Designing a nanobody against Sphingobacterium single-stranded DNA-binding protein

The target is single-stranded DNA-binding protein from Sphingobacterium: MQHLTARVTQDARVKTFENGRSVVNFKVVKNRYYKNKEGKRIEQAEFFQCSYWRTAKIAPYITKGQVVELLGEPSADCYIGIDGKPVPVMRLKVNEIIFHSAQKKAEEKSTDNTNKNTAESSDDLPF

The starting nanobody, numbered sequentially rather than by an antibody scheme: QVQLQESGGGLVQAGGSLRLSCAASGNSISRLSIGWYRQAPGKEREFVAAIFRNGFIKYADSVKGRFTISRDNAKNTVYLQMNSLKPEDTAVYYCASIFDDYWGQGTQVTVSS

The predicted pose of the binder on its target:
């Protein structure tokens, strides 16, 4: 079971099979930055091909730029790319999905003087 | 077993307002993610608005700025305030628990020109 927070790269697609089952397919990206040994900032992007089988009702909410928190079963796959070479694919069979507001970009100039901000919300679920 | 009951539909003139209610029983509304959907005659059911358990809210583009979804945990009810109604908003409106198969019965909204 894997847990990750990522950003949707394009609107979800619904595929309905002859037996009436539907799957919601979408792709997400997880970006992070780190410094290498020389102090240079390196960006890493990891893509996941996600499938969600529980209900198609969620598809309209999975739109490009949406931040999602996913809990699911990971697997590795591979396909033959346009150039004829194998391309690895990280897949995630999503069991649970949580939607978040799109976050503003992290501020590079941020003071740590954040006060306690009690947002007026009846739902204080952690992310 | 969750049950959902819509109310508040009716006939209204263009430019008018209605408030739809989605009352839940069998579970606390605070544990549910509730969506509003609508279906006009001869068309497929479409998404309107949603309020998720964690408070995240989403609107369809066609209703942004005119419709407001809210939740009252004490009354175990989700509301859809519909302002500046247009004839194209005419439809049967359904509430649903997004992550389950629970749907309400639907309530008719008719906007006359």
């Amino acid at each position: 079971m894997q847990h990750l927070t990522a950003r949707v790269t394009q609107d979800a697609r619904v595929k309905t099979f002859e037996n009436g089952r539907s799957v919601v397919n979408f792709k997400v990206v997880k970006n992070r930055y780190y410094k290498n040994k020389e102090g240079k900032r390196i960006e890493q992007a990891e893509f996941f091909q996600c499938s969600y089988w529980r209900t198609a009702k969620i598809a309209p909410y999975i739109t490009k730029g949406q931040v999602v928190e996913l809990l699911g079963e990971p697997s590795a796959d591979c396909y033959i790319g346009i150039d004829g070479k194998p391309v690895p694919v990280m897949r995630l069979k999503v069991n649970e999905i949580i939607f978040h507001s799109a976050q503003k970009k992290a501020e590079e100039k941020s003071t740590d003087n954040t006060n306690k901000n009690t947002a007026e919300s009846s739902d204080d679920l952690p992310f | 077993q969750v049950q959902l009951q819509e109310s508040g539909g009716g006939l209204v003139q263009a430019g008018g307002s209605l408030r739809l209610s989605c009352a839940a029983s069998g579970n606390s509304i605070s544990r549910l993610s509730i969506g509003w959907y609508r279906q006009a005659p001869g068309k497929e059911r479409e998404f309107v608005a949603a309020i998720f358990r964690n408070g995240f809210i989403k609107y369809a583009d066609s209703v942004k700025g005119r419709f407001t979804i809210s939740r009252d945990n004490a009354k175990n009810t989700v509301y859809l305030q519909m302002n500046s109604l247009k004839p194209e908003d005419t439809a049967v409106y359904y509430c649903a628990s997004i992550f389950d198969d629970y749907w309400g019965q639907g309530t008719q909204v008719t906007v006359s020109s």

All structures here are computed, and every verdict on binding is a prediction from scoring a modelled interface, not a measurement.

1. Problem: The mutations p.Ser97Arg and p.Asp101Asn replace two binder CDR3 residues that only graze target Lys57. What happens to binding? Solution: The pair is predicted to strengthen binding, and this variant becomes the incumbent, the best design so far. Arg97 makes a backbone hydrogen bond to target Lys57, Asn101 hydrogen-bonds to target Thr55 and the Arg54 backbone, and binder Asp100 gains a salt bridge to Lys57. This richer polar network probably outweighs some lost packing on Lys57, though neither mutation can be credited alone.

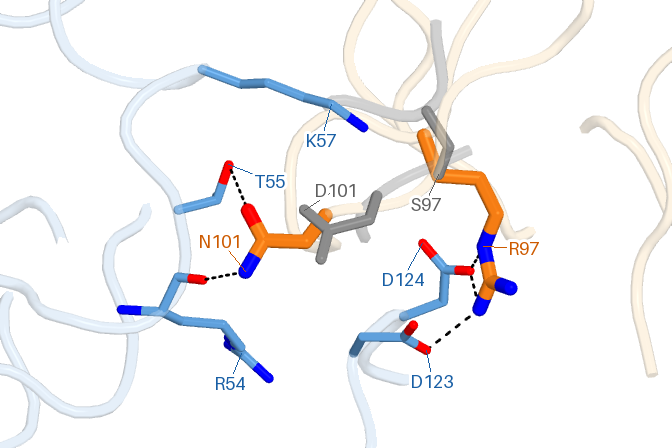
Mutations p.Ser97Arg and p.Asp101Asn, with old side chains gray, new ones orange, and target residues including Arg54, Thr55 and Lys57 blue. Only one of the repeated predictions is pictured each time, with dashes for its possible hydrogen bonds; the text follows the consensus of the predictions, so the two can differ.

2. Problem: Binder Asp100 bonds to target Thr55 and Lys57, and Asn101 to target Arg54 and Thr55. How does p.Asp100Gly with p.Asn101Asp fare? Solution: It brings a large predicted loss. The variant cannot be placed reliably on the target; either mutation might disrupt the loop's polar network.

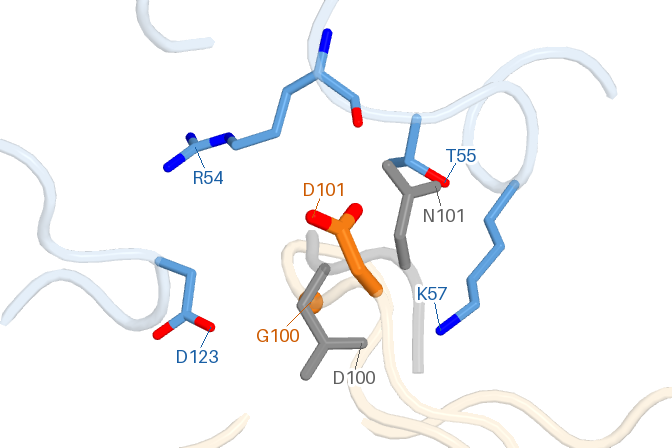
Mutations p.Asp100Gly and p.Asn101Asp, overlaid on the incumbent's pose near target Arg54, Thr55 and Lys57.

3. Problem: In CDR3, p.Phe99Leu replaces a ring resting against target Ile58 and Ile97. Will leucine serve? Solution: The variant is predicted to bind far worse. No dependable pose emerges, but leucine may be too small to cover both isoleucines.

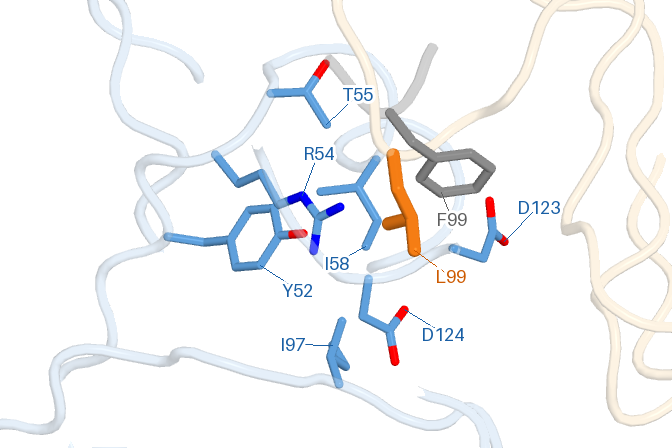
Mutation p.Phe99Leu near target Tyr52, Arg54, Ile58 and Ile97.

4. Problem: Binder Arg97 has a backbone hydrogen bond to target Lys57. What follows from p.Arg97Gln, which removes its charge? Solution: The mutation is expected to enhance affinity and joins the incumbent. Gln97 keeps the same bond, so the contacts do not explain the gain.

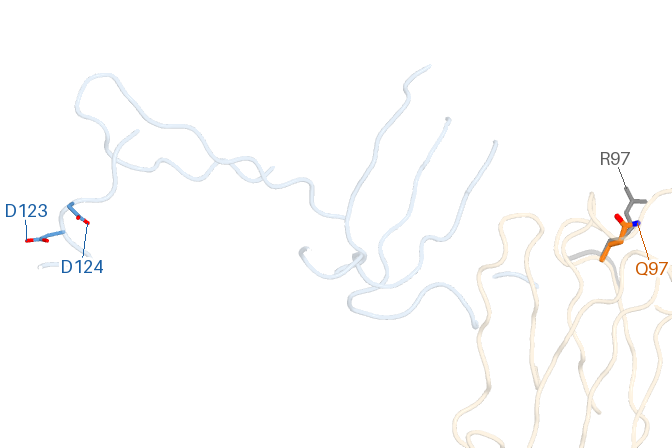
Mutation p.Arg97Gln with target Asp123 and Asp124.

5. Problem: In CDR2, Phe52 lies against target Tyr61 and Phe99. What does trimming it with p.Phe52Ala do? Solution: It is predicted to weaken binding. Ala52 still touches Tyr61 and adds a backbone hydrogen bond to it, but loses target Phe99. The binder shifts, breaking the bond from its Tyr37 to Tyr61. The phenyl ring probably helps by spanning both target aromatics.

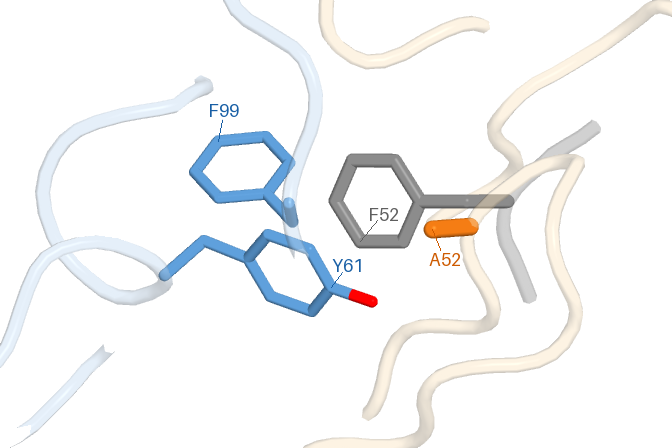
Mutation p.Phe52Ala beside target Tyr61 and Phe99.

6. Problem: Binder Asp100 makes backbone hydrogen bonds to target Thr55 and Lys57, plus a salt bridge to the latter. How does p.Asp100Gly fare alone? Solution: It is far inferior by the score. With no trustworthy pose, one can only infer that glycine loosens the loop or removes a useful polar partner for Lys57.

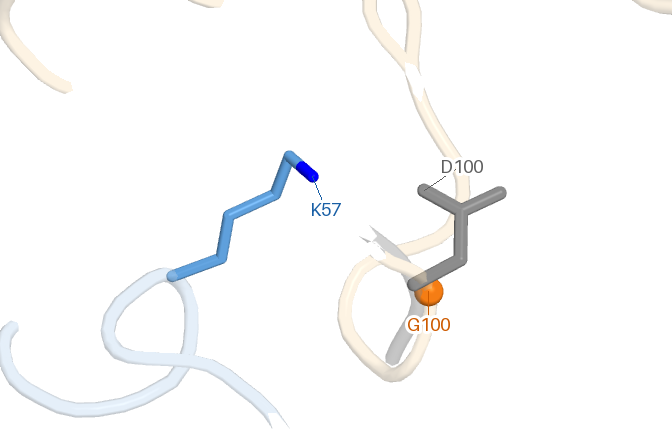
Mutation p.Asp100Gly beside target Lys57.

7. Problem: In CDR2, Asn54 hydrogen-bonds to the backbone of target Phe99, while Phe56 contacts target Gln66 and Phe99. What comes of enlarging both with p.Asn54Arg and p.Phe56Trp? Solution: The result is a predicted loss. Arg54 finds no lasting partner, Trp56 keeps only target Phe99, and the shifted binder loses hydrogen bonds from its Lys58 and Asn101. The added bulk may fit poorly, though either mutation could be responsible.

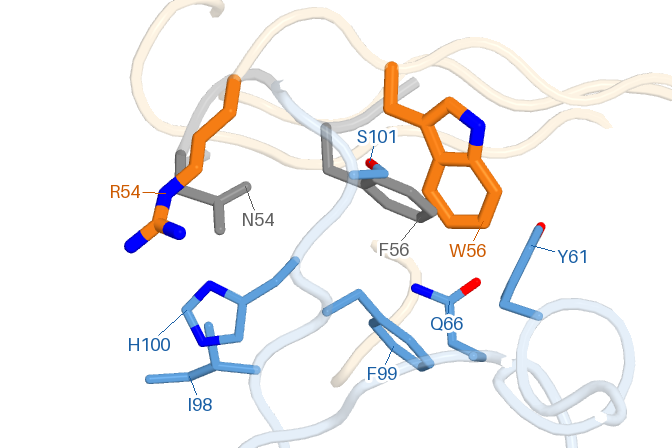
Mutations p.Asn54Arg and p.Phe56Trp near target Gln66, Phe99 and His100.

8. Problem: In CDR2, p.Ala50Gly deletes a methyl group that sits against target Tyr61. Does that help or hurt? Solution: The variant is predicted to bind far better and becomes the incumbent. Gly50 hardly reaches Tyr61, but the pose adjusts so that binder Phe52 meets target Ile58 and binder Lys58 meets target Pro60. Removing the methyl probably lets the target helix settle more snugly.

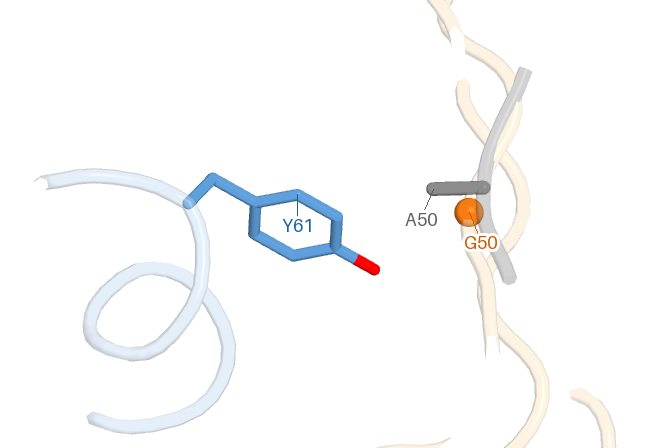
Mutation p.Ala50Gly beside target Tyr61.

9. Problem: Lys58 in CDR2 now leans on target Pro60 and Tyr61 and hydrogen-bonds to Thr63. What is the effect of p.Lys58Val? Solution: It is expected to reduce affinity. Val58 retains only Tyr61, and binder Phe52 slips off target Ile58. Valine seems to lack the reach and polar tip this site favors.

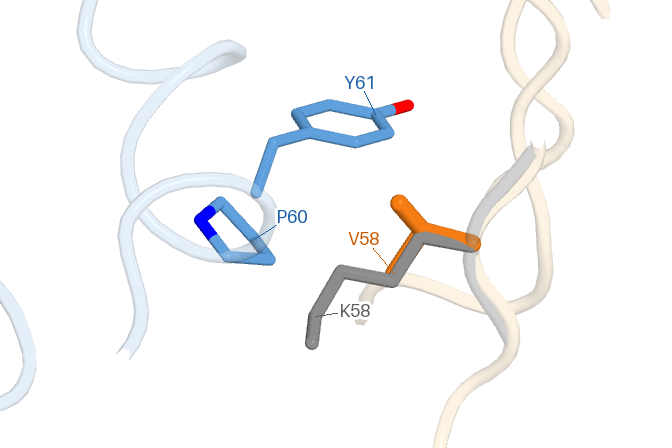
Mutation p.Lys58Val near target Pro60 and Tyr61, with the incumbent overlaid on the new pose.

10. Problem: Binder Phe52 touches target Ile58, Tyr61 and Phe99. Can p.Phe52Ile supply an equally useful hydrophobic group? Solution: It is predicted to weaken binding greatly. Ile52 misses Ile58, and the displaced binder loses hydrogen bonds to target Tyr61 and Thr63. Shape apparently matters as well as hydrophobicity.

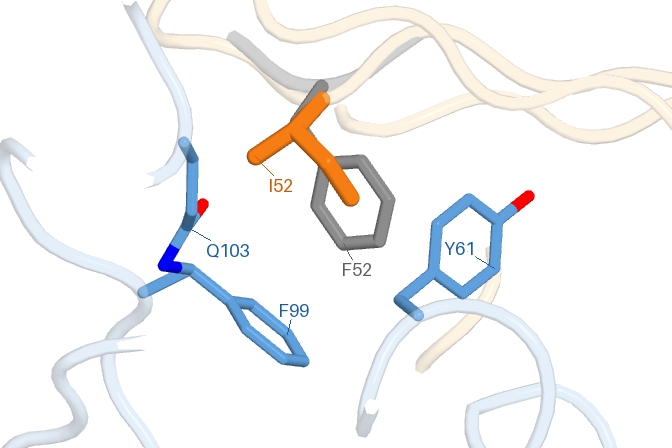
Mutation p.Phe52Ile near target Tyr61 and Phe99, with the incumbent overlaid on the new pose.

11. Problem: Gly35 in CDR1 only brushes target Tyr61. What if p.Gly35Phe adds a ring there? Solution: A large predicted loss follows. No reliable binding arrangement is found, perhaps because the ring takes space that Tyr61 needs.

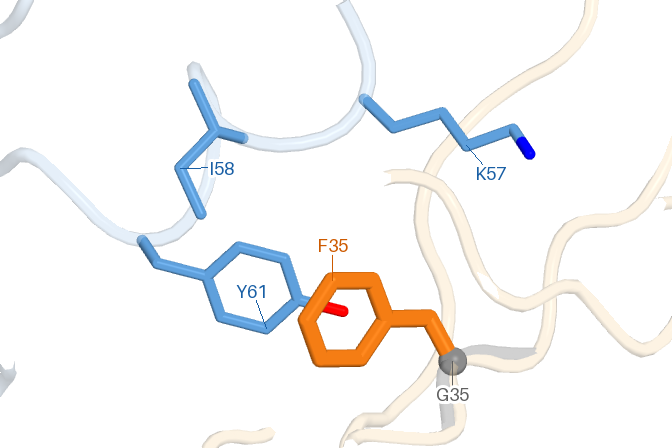
Mutation p.Gly35Phe, overlaid on the incumbent's pose near target Lys57, Ile58 and Tyr61.

12. Problem: Binder Phe52 and CDR3 residue Ile98 both contact target Ile58 and Tyr61. How do p.Phe52Met and p.Ile98Tyr perform together? Solution: The variant is predicted to bind much worse. Tyr98 adds contacts with target Lys57 and Phe99, but Met52 loses Ile58, and hydrogen bonds to target Tyr61 and Thr63 disappear as the pose moves. The extra packing probably cannot repay that disturbance.

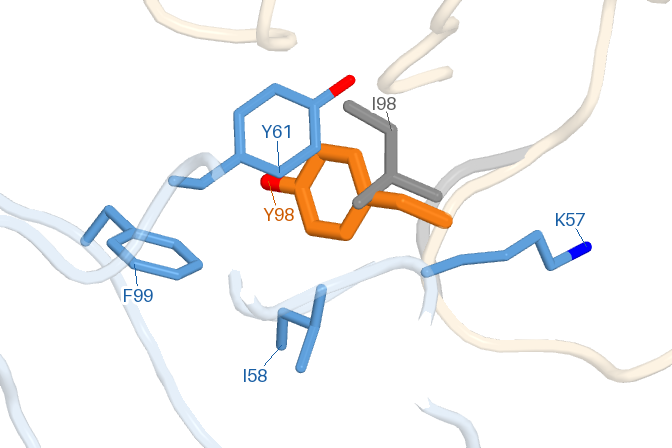
Mutation p.Ile98Tyr among target Lys57, Ile58, Tyr61 and Phe99, with the incumbent overlaid on the new pose.

13. Problem: The mutation p.Asp100Asn neutralizes the binder residue that forms a salt bridge with target Lys57. How much does the charge matter? Solution: Predicted binding is essentially unchanged, and the incumbent keeps Asp100. Asn100 preserves the backbone bonds and hydrogen-bonds to Lys57 in place of the salt bridge. Set beside glycine, this suggests that a polar side chain of this size matters more than its charge.

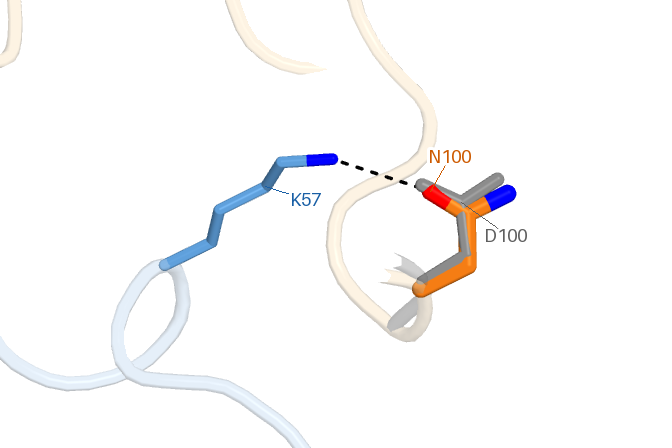
Mutation p.Asp100Asn beside target Lys57, with the incumbent overlaid on the new pose.

14. Problem: Binder Gly35 makes only faint contact with target Tyr61. What does an acidic side chain, p.Gly35Asp, bring? Solution: It is expected to reduce affinity sharply. Asp35 merely skims target Lys57 and Tyr61, while binder Tyr37 loses its hydrogen bonds to both in a shifted pose. As with phenylalanine, there may be too little room.

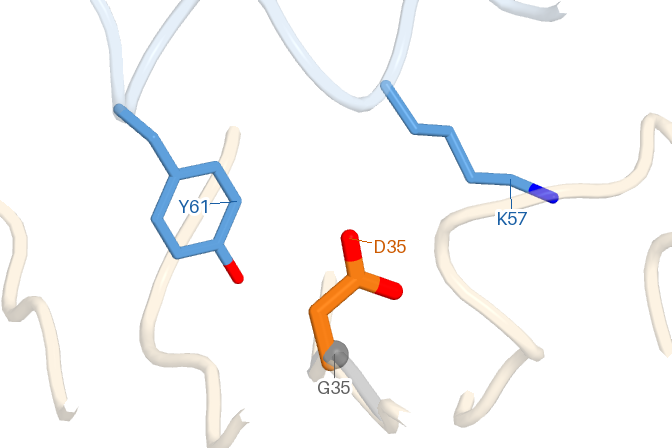
Mutation p.Gly35Asp near target Lys57 and Tyr61, with the incumbent overlaid on the new pose.

15. Problem: The mutations p.Phe52Glu and p.Ile98Val change two binder residues lying against target Ile58 and Tyr61. What is the outcome? Solution: The pair is far inferior by the score. The pose is uncertain, but adding charge while trimming a hydrophobic side chain plausibly suits this nonpolar patch badly.

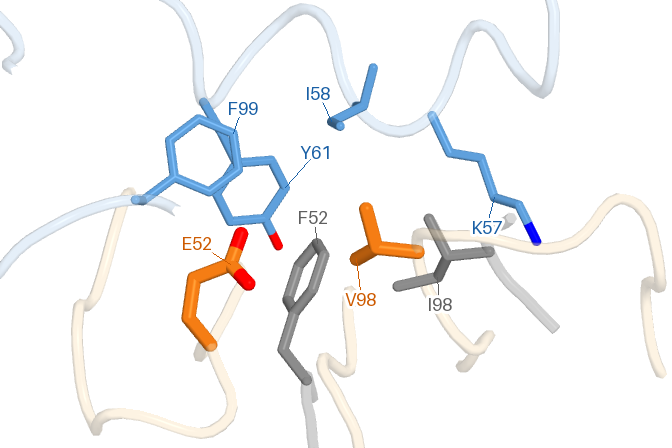
Mutations p.Phe52Glu and p.Ile98Val near target Ile58, Tyr61 and Phe99.

16. Problem: With p.Phe52Tyr, the binder ring that meets target Ile58, Tyr61 and Phe99 gains a hydroxyl. Does binding change? Solution: There is a large predicted loss. Tyr52 contacts target Ile98 and Phe99, leaving the helix residues, and binder Tyr37 loses its bond to Tyr61. The hydroxyl probably cannot be accommodated where the plain ring sits.

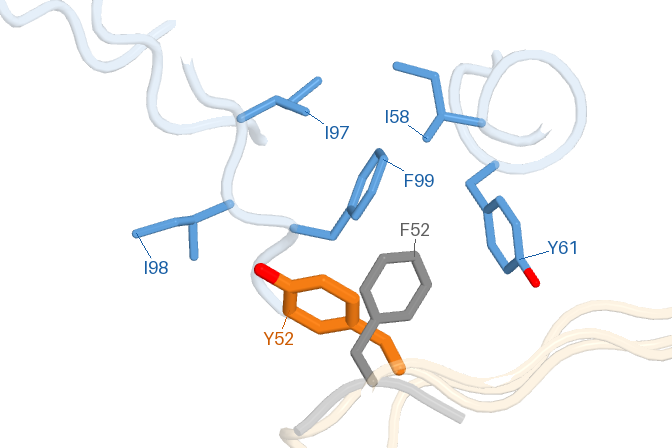
Mutation p.Phe52Tyr among target Ile58, Tyr61, Ile98 and Phe99.

17. Problem: Binder Ile98 nestles against target Ile58 and Tyr61. How does p.Ile98Arg compare? Solution: It is predicted to bind far worse. No convincing pose results; burying a long, charged side chain here is probably costly.

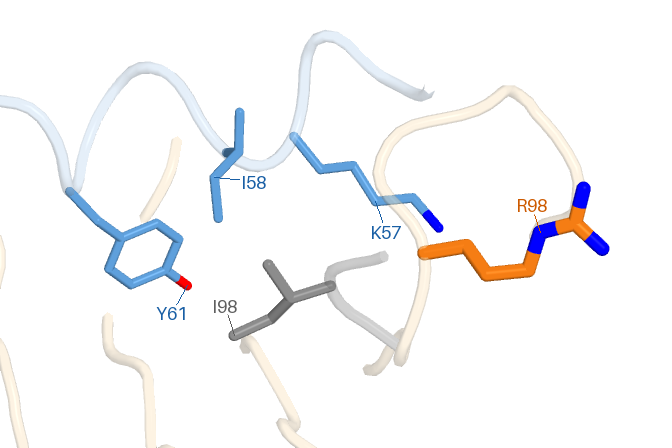
Mutation p.Ile98Arg, overlaid on the incumbent's pose near target Lys57, Ile58 and Tyr61.

18. Problem: Binder Phe52 and Ile98 share target Ile58 and Tyr61. What happens when p.Phe52Ile is paired with p.Ile98His? Solution: Together they are expected to reduce affinity greatly. The complex cannot be modelled with confidence, and histidine apparently fails to make up for the missing phenyl ring.

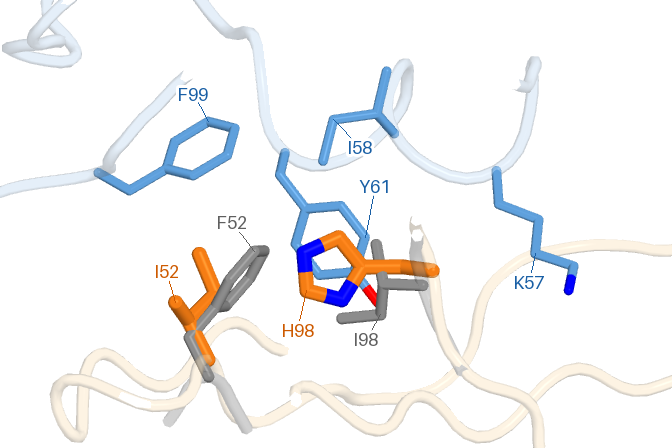
Mutations p.Phe52Ile and p.Ile98His, overlaid on the incumbent's pose near target Ile58, Tyr61 and Phe99.

19. Problem: On its own, p.Phe52Glu puts a carboxylate where the binder meets target Ile58, Tyr61 and Phe99. How does it fare? Solution: It is predicted to weaken binding severely. Glu52 loses Ile58, and the shift pulls binder Phe56 off target Gln66 and Phe99. A charged group is likely a poor substitute for a flat, nonpolar ring here.

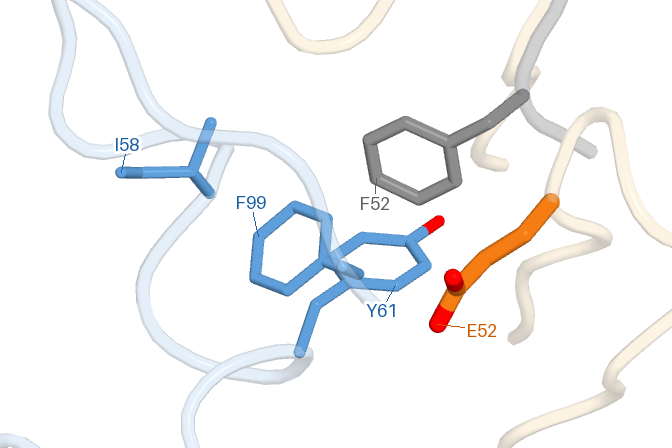
Mutation p.Phe52Glu beside target Ile58, Tyr61 and Phe99.

The best design carries p.Ala50Gly, p.Ser97Gln and p.Asp101Asn, has a confidently modelled interface, and is predicted to bind far better than the start: QVQLQESGGGLVQAGGSLRLSCAASGNSISRLSIGWYRQAPGKEREFVAGIFRNGFIKYADSVKGRFTISRDNAKNTVYLQMNSLKPEDTAVYYCAQIFDNYWGQGTQVTVSS

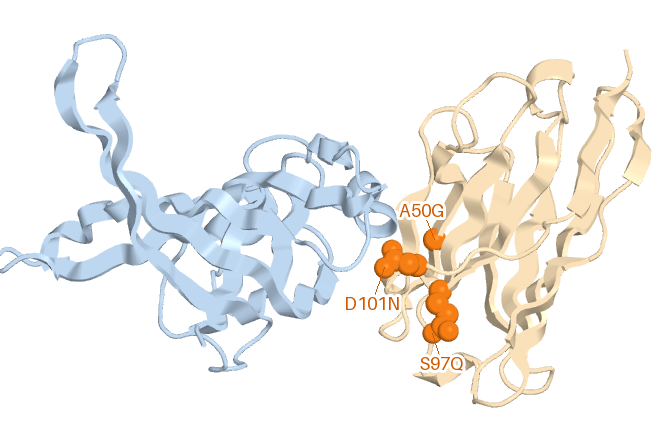
The final complex, with the target pale blue, the binder pale orange and side chains that differ from the start as orange spheres.

The predictions favor a binder that fits closely around target Ile58, Pro60 and Tyr61 and reaches the strand bearing Ile97 and Phe99. On the binder, that means phenylalanine at 52 and 99, hydrophobic isoleucine at 98, and glycine at 35 and 50, apparently to leave room for Tyr61. They also favor long, polar Lys58 reaching target Thr63, and Asn54 with Phe56 over the bulkier pair tried. Framework Tyr37, Phe47 and Trp103 contact the helix too, though none is tested by mutation.

Toward target Arg54, Thr55 and Lys57, the predictions favor polar CDR3 residues: glutamine at 97, aspartate or asparagine at 100, and asparagine at 101, although that position is never changed alone. They disfavor glycine at 100, leucine at 99, charge in the hydrophobic patch, added bulk at 35, and every replacement tried for Phe52, even tyrosine.